# Substitutions in a minibinder against a Hymenobacter STAS/SEC14 domain-containing protein

A proline sits within a helix on the surface of the target, a STAS/SEC14 domain-containing protein from Hymenobacter. It is unusual there because it cannot donate a backbone hydrogen bond, and its ring offers a small nonpolar surface to an 80-residue helical minibinder. All structures and binding effects described here are computed, not measured.

Target sequence: MRLLDLYNQDEQLYCSIQLDRANEWIYATWMGYVPTDDAERGAEAYLSSLKHFTCPYLLNDNSRISGPWFDSTTWLEHVWAPVASELGLRYIAHVTPPDMLDTTADVADRRPFGNQFELQIFDDMAAAQEWLHSKQQLIRQAG

Starting binder sequence: SPDESARIRESIEELRKLLAEAEEYDSILAEVLIPVIEKLIAELEAGKDIDERRVDILIDSIGHALEIIASKGGRKKDDQ

Predicted complex (target, then binder):
């Protein structure tokens, strides 16, 4: 189910947020060059989606971006992550272009979200989905 | 304890200030913050056993968010 589409100043789609009802996660896709202001608007749109329901799982698909990953760590750590965690986010599977895996892993090691939730970086969509399924299974077994 | 009750009242007072401030802006982030702040106030007023570190982090986070919102402008009009 499509929740929101975001367009940049050139009227190009750069972020799409969907509820994957079959897999029970939010699927955010990003494409093209995404400068900081656009990335923040997309991150805010994700938070707005959580006003309507609780979903602990985010599949964040950056496999089609054509630039650096959003790296405003102050905003992510001090604003976005605590709010997202309070709204119920627990697990992010982040899919990167394959040639950006090492760079993205280095950014993730700086803990741009602090300790608010679990972040795992993938260069393969199927692996990311499998990881989210494993987290869903852990919660069902615990509860 | 009187000291715990005083800290809870201080947190509620701060959250009420942040809520009033969030309501001044026409912003997606402000609209997200309002229900988060309202829920925190309600939990604290109900006397729930709440992690003080979680509340402090959220107060700081909401404050930073509102500073960013204010720096971008977009204050709501008063006529509704």
């Amino acid at each position: 189910m499509r929740l929101l589409d975001l367009y940049n100043q050139d009227e190009q789609l750069y972020c799409s947020i969907q509820l994957d009802r079959a897999n029970e996660w939010i699927y955010a896709t990003w494409m093209g060059y995404v400068p900081t202001d656009d990335a923040e608007r997309g991150a805010e749109a994700y938070l707005s989606s959580l006003k309507h329901f609780t979903c602990p799982y985010l599949l964040n698909d950056n496999s089609r971006i054509s630039g650096p990953w959003f790296d405003s760590t102050t905003w992510l750590e001090h604003v976005w992550a605590p709010v997202a965690s309070e709204l119920g986010l627990r697990y992010i599977a982040h899919v990167t272009p394959p040639d950006m895996l090492d760079t993205t892993a280095d950014v993730a090691d700086r803990r741009p979200f602090g300790n608010q939730f679990e972040l795992q970086i993938f260069d393969d969509m199927a692996a990311a989905q499998e990881w989210l399924h494993s987290k869903q299974q852990l919660i069902r077994q615990a509860g | 304890s009187p000291d715990e009750s005083a800290r809870i009242r201080e947190s509620i007072e701060e959250l009420r200030k942040l809520l009033a401030e969030a309501e001044e802006y026409d912003s997606i982030l402000a609209e997200v913050l309002i229900p988060v702040i309202e829920k925190l106030i309600a939990e604290l007023e109900a006397g729930k056993d709440i992690d003080e570190r979680r509340v402090d982090i959220l107060i700081d986070s909401i404050g930073h968010a509102l500073e960013i919102i204010a720096s971008k402008g977009g204050r709501k009009k008063d006529d509704q």

The binder's second helix lays I28 and L29 against target E44, V32 against target L47, S48 and K51, and V36 against target L87. From its third helix, I57, L58 and S61 surround the proline, target P82. Salt bridges join binder E31 to target K51, binder K39 and R54 to target E86, and binder K72 to target E40.

Each round makes substitutions in the current lead, the best binder so far.

## Round 1: I57T

I57T, in the third helix, is predicted to boost binding and becomes the current lead. Both isoleucine and the smaller, more polar threonine rest against target P82, so the contacts do not explain the gain.

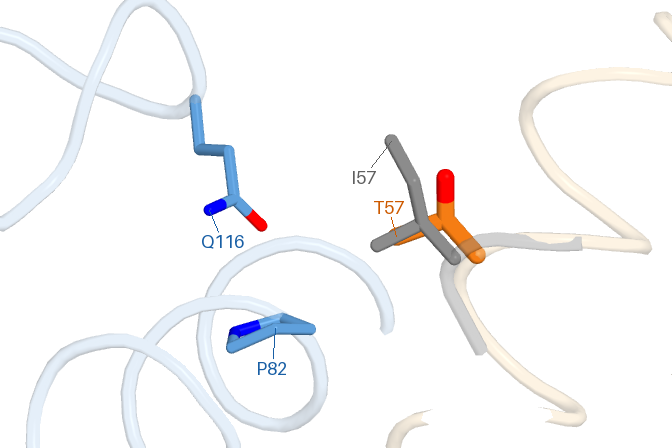
Binder I57T beside target P82 and Q116, with the old side chain gray, the new one orange and target residues blue. Only one of the repeated predictions is pictured each time, with dashes for its possible hydrogen bonds; the description keeps to bonds found in a majority of the models.

## Round 2: L29V

With L29V, predicted affinity is far lower, so leucine stays. L29 lies against target E44, whereas the valine design cannot be placed reliably on the target. Valine is shorter and less favorable in helices, so it may lose reach or unsettle the second helix.

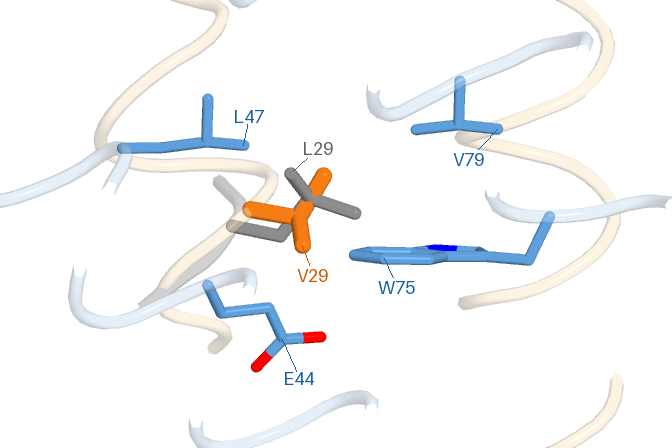
Binder L29V with target E44, L47, W75 and V79.

## Round 3: L58F/S61L

L58F/S61L badly underperforms in silico and is dropped. In the current lead, L58 contacts target P82 and E86, while S61 meets P82 and hydrogen-bonds to the backbone of target H78. The variant has no dependable modelled arrangement. Larger side chains may crowd the proline, though neither substitution can be blamed alone.

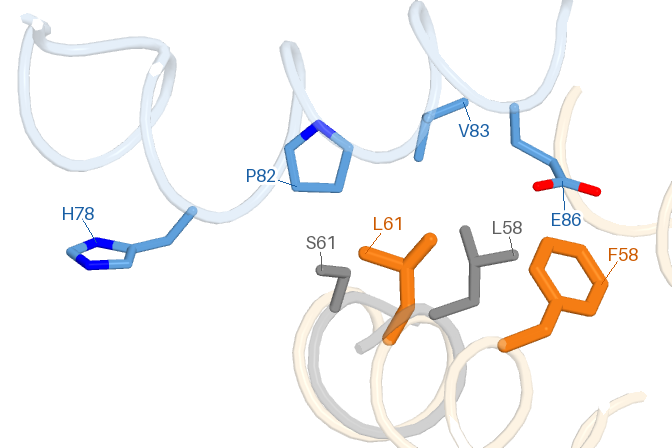
Binder L58F/S61L with target H78, P82, V83 and E86.

## Round 4: R54M

R54M is predicted to diminish binding greatly, and arginine is retained. Its salt bridge from the third helix to target E86 gives way to a glancing methionine contact. Methionine is long and flexible but neutral, which suggests that the positive charge matters.

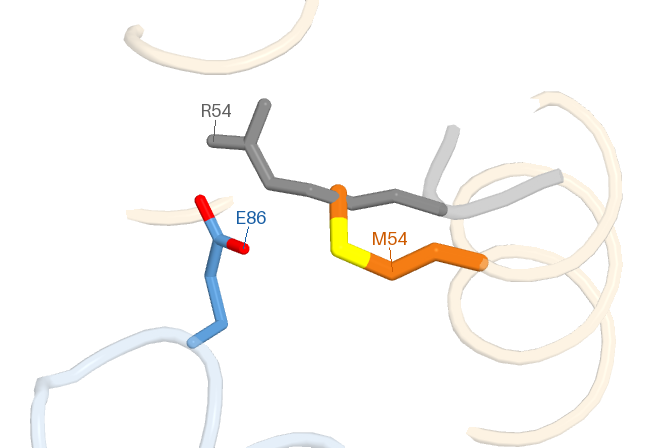
Binder R54M beside target E86.

## Round 5: K72M

K72M is predicted to destabilize the complex severely and is set aside. Lysine, farther along the third helix, forms a salt bridge with target E40, while methionine finds no lasting partner. The likely cost is again the loss of a charge pair.

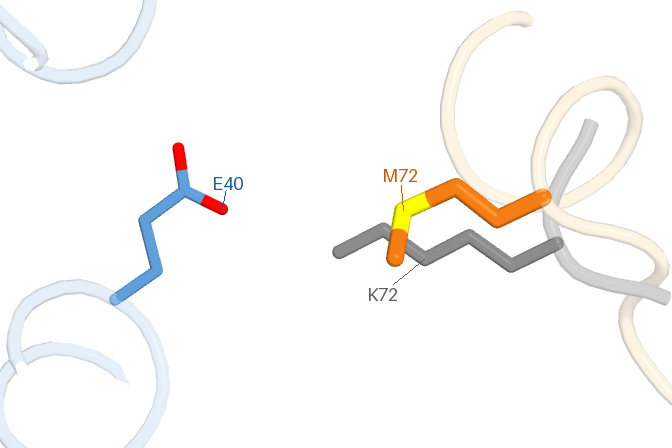
Binder K72M beside target E40.

## Round 6: L58G/A65V

Predicted affinity is much lower with L58G/A65V, leaving the current lead unchanged. Beforehand, binder L58 covers target P82 and E86, and A65 grazes target V79; afterward, the binder's placement is uncertain. Glycine removes a side chain and can loosen a helix, while valine adds bulk near the target. Either could be responsible.

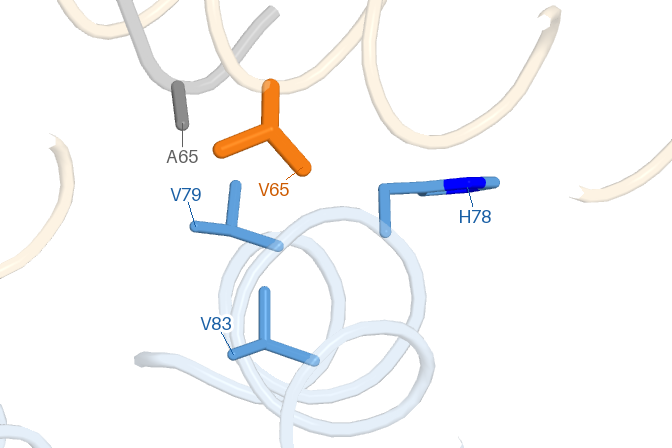
Binder A65V with target H78, V79 and V83.

## Round 7: R54K/A65G

R54K/A65G leaves predicted affinity about the same and is not adopted. Lysine preserves the salt bridge to target E86, and glycine, like alanine, only skims target V79. Set beside R54M, this suggests that binder position 54 needs a positive charge more than it needs arginine's particular shape.

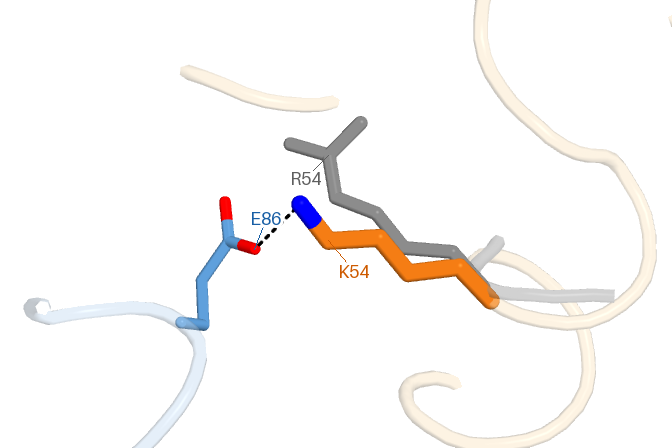
Binder R54K beside target E86.

## Round 8: E24K

In silico, E24K performs about as well as the current lead, which stays in place. This position is in the binder's first helix, and neither side chain keeps contact with the target. That probably explains why even a charge reversal matters so little.

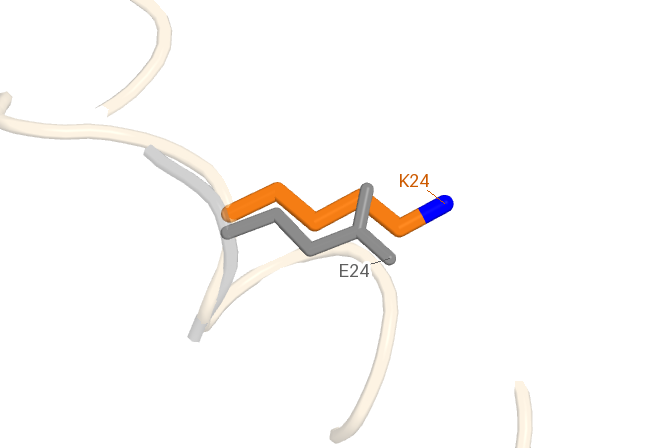
Binder E24K, with no target residue close enough to draw.

## Round 9: L58D/A65K

L58D/A65K is predicted to diminish binding sharply and is discarded. Where the current lead sets L58 against target P82 and E86, with A65 near target V79, the variant yields no trustworthy fit. Aspartate could repel E86, and lysine may be too large or too polar beside V79, but their effects cannot be separated.

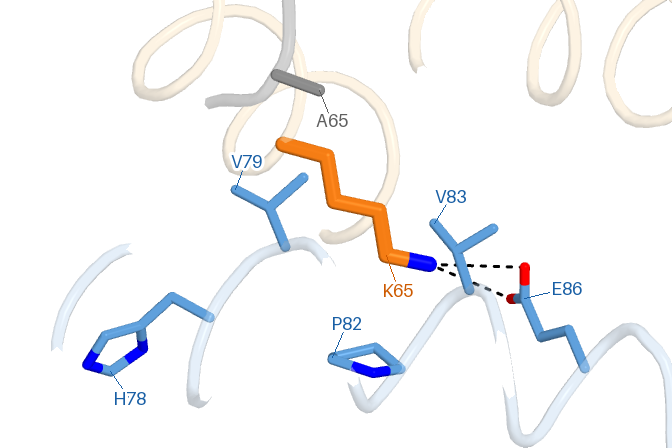
Binder A65K with target H78, V79, P82, V83 and E86.

## Round 10: I28A/L58I

I28A/L58I underperforms in silico and is not kept. Binder position 28 trades its packing against target E44 for a faint contact with target S48. At position 58, isoleucine retains target P82 and E86 and adds V83. The lost E44 contact is a plausible cause, although isoleucine's different branching may also carry a cost.

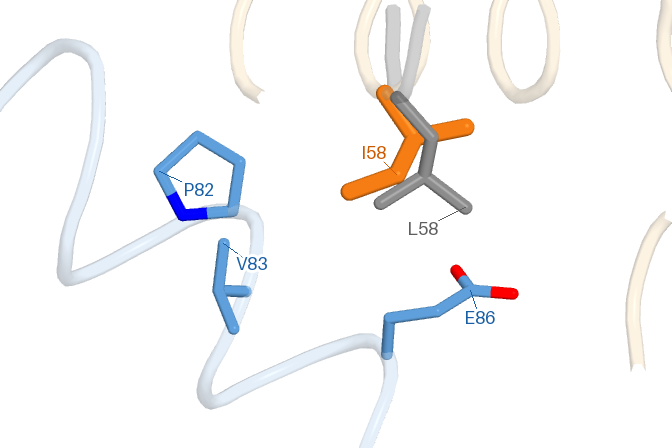
Binder L58I with target P82, V83 and E86.

## Round 11: I28N/S61G

For I28N/S61G, predicted affinity is far lower, and the current lead stands. Asparagine only brushes target E44, where isoleucine sits snugly. Glycine gives up serine's hydrogen bond to target H78 and its contact with P82, leaving marginal contacts with H78 and V79. Packing thins on both helices, and either loss could explain the drop.

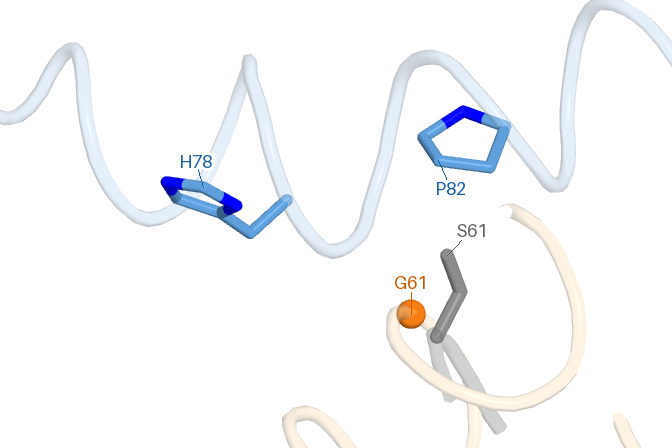
Binder S61G with target H78 and P82.

## Round 12: E31D/S61A

E31D/S61A is predicted to stabilize the complex, and both substitutions join I57T in the current lead. Binder E31, salt-bridged to target K51 at the start, by now only grazes it, as does aspartate. Alanine at position 61 loses the hydrogen bond to the target H78 backbone but stays against P82.

That hydrogen bond therefore seems dispensable. Alanine favors helices and its methyl group suits a proline ring, which may help, though E31D could share the credit.

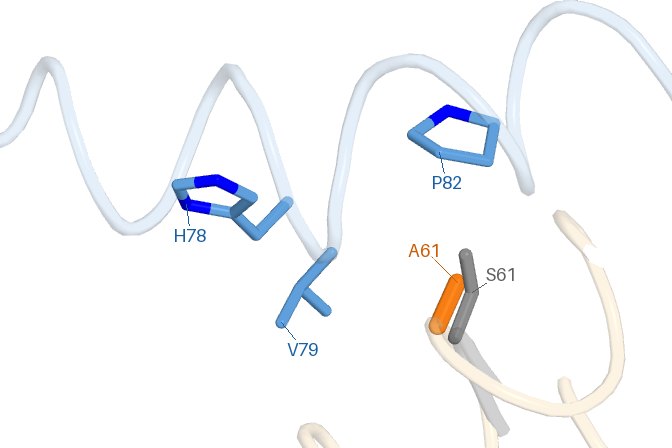
Binder S61A with target H78, V79 and P82.

## Round 13: L29Y/A65L

L29Y/A65L underperforms by a wide margin in silico and is rejected. In the current lead, L29 meets target E44 and A65 now nestles against target V79. No reliable complex emerges for the variant. Both replacements are larger, so either might hold the binder's helices away from the surface.

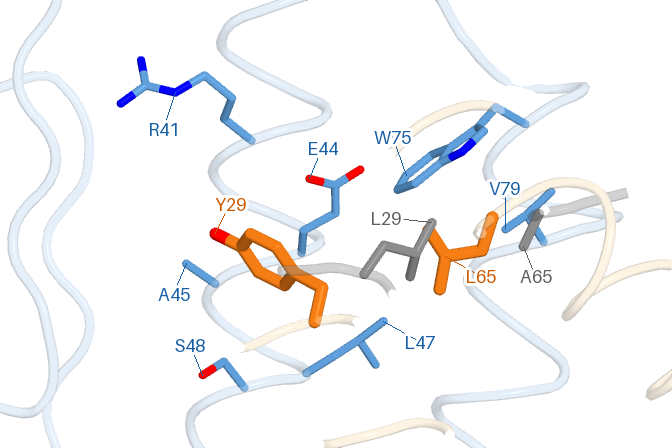
Binder L29Y/A65L with target R41, E44, A45, L47, S48, W75 and V79.

## Round 14: V36A/H64A

V36A/H64A is predicted to destabilize the complex greatly, so neither substitution is kept. Binder position 36 still contacts target L87, while position 64 keeps a light touch on target V79 and loses that on H78. Elsewhere, binder K39 gains packing and a hydrogen bond to the backbone at target E86, but binder K72 loses its salt bridge to target E40. The smaller side chains may let the binder shift at that bridge's expense.

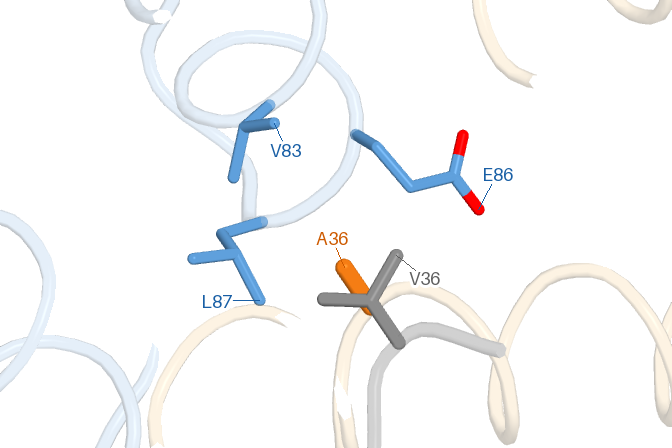
Binder V36A with target V83, E86 and L87.

## Round 15: H64L/I68Q

Predicted affinity is higher with H64L/I68Q, and both substitutions enter the current lead. Leucine, like histidine, only skims target H78 and V79. At binder position 68, slight contacts with target W75 and V79 give way to hydrogen bonds with E40 and W75.

Glutamine's amide can donate a hydrogen bond to a carboxylate and accept one from tryptophan's ring NH. This is a likely source of the gain, although I68Q is not tested alone.

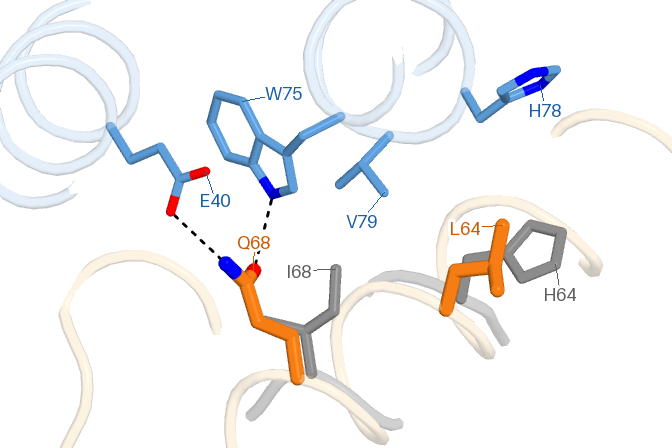
Binder H64L/I68Q with target E40, W75, H78 and V79.

## Round 16: L58R

L58R is predicted to diminish binding steeply, and leucine remains. Arginine keeps contact with target E86 and adds a salt bridge to it, but leaves target P82. Binder T57 also loses P82, and binder L33 loses target V83.

In exchange, binder P35 and V36 reach target K51 and E86 respectively, and binder E43 moves away from the like-charged E86. These gains apparently cannot repay the lost nonpolar packing around the proline.

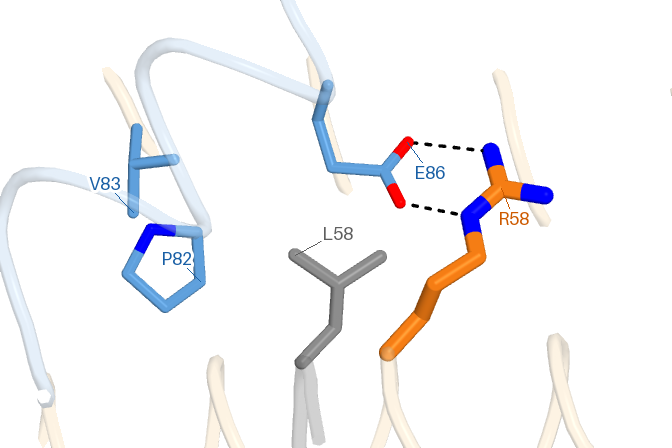
Binder L58R with target P82, V83 and E86.

## Round 17: L29Y/A61F

With L29Y/A61F, predicted affinity is much lower, and the pair is dropped. Binder L29 and A61 sit against target E44 and P82 respectively, but the aromatic variant cannot be positioned with confidence. Crowding is plausible at either site, since earlier pairs that enlarge one or the other also fare poorly.

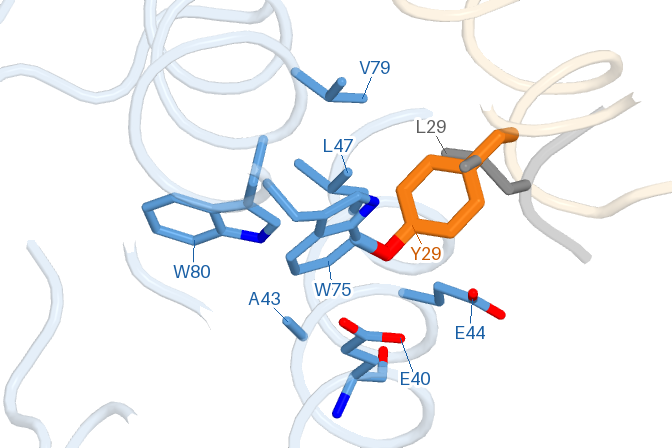
Binder L29Y with target E40, A43, E44, L47, W75, V79 and W80.

## The final design

The best design is the lead from round 15, carrying E31D/I57T/S61A/H64L/I68Q. It far outperforms the starting binder in silico, and its interface is predicted with confidence.

Final binder sequence: SPDESARIRESIEELRKLLAEAEEYDSILADVLIPVIEKLIAELEAGKDIDERRVDTLIDAIGLALEQIASKGGRKKDDQ

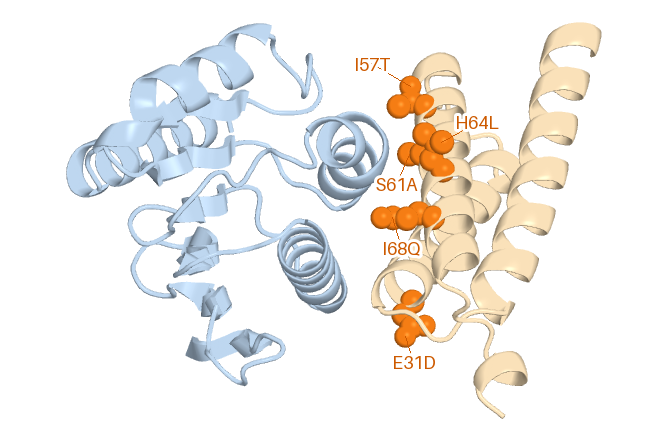
The final complex, with the target pale blue, the binder pale orange and side chains that differ from the start as orange spheres.

## What this target wants from a binder

The predictions favor a close fit around target P82, with threonine at binder position 57, leucine at 58 and a small alanine at 61. On the second helix, they favor leucine at 29 and possibly isoleucine at 28, both against target E44. Binder V32, L33 and V36 extend the nonpolar face toward target L47, V83 and L87, though none is varied alone.

Around this packing, the predictions favor positive charges: arginine or lysine at binder position 54 for target E86, and lysine at 72 for target E40. Glutamine at 68, introduced with leucine at 64, supplies hydrogen bonds to target E40 and W75.

The clearest things to avoid are neutralizing binder position 54 or 72, shortening L29 to valine, and trading L58's packing for a salt bridge. Paired substitutions also argue, less directly, against bulky side chains at 61 and 65, tyrosine at 29, glycine at 58 or 61, and trimming 36 and 64 together.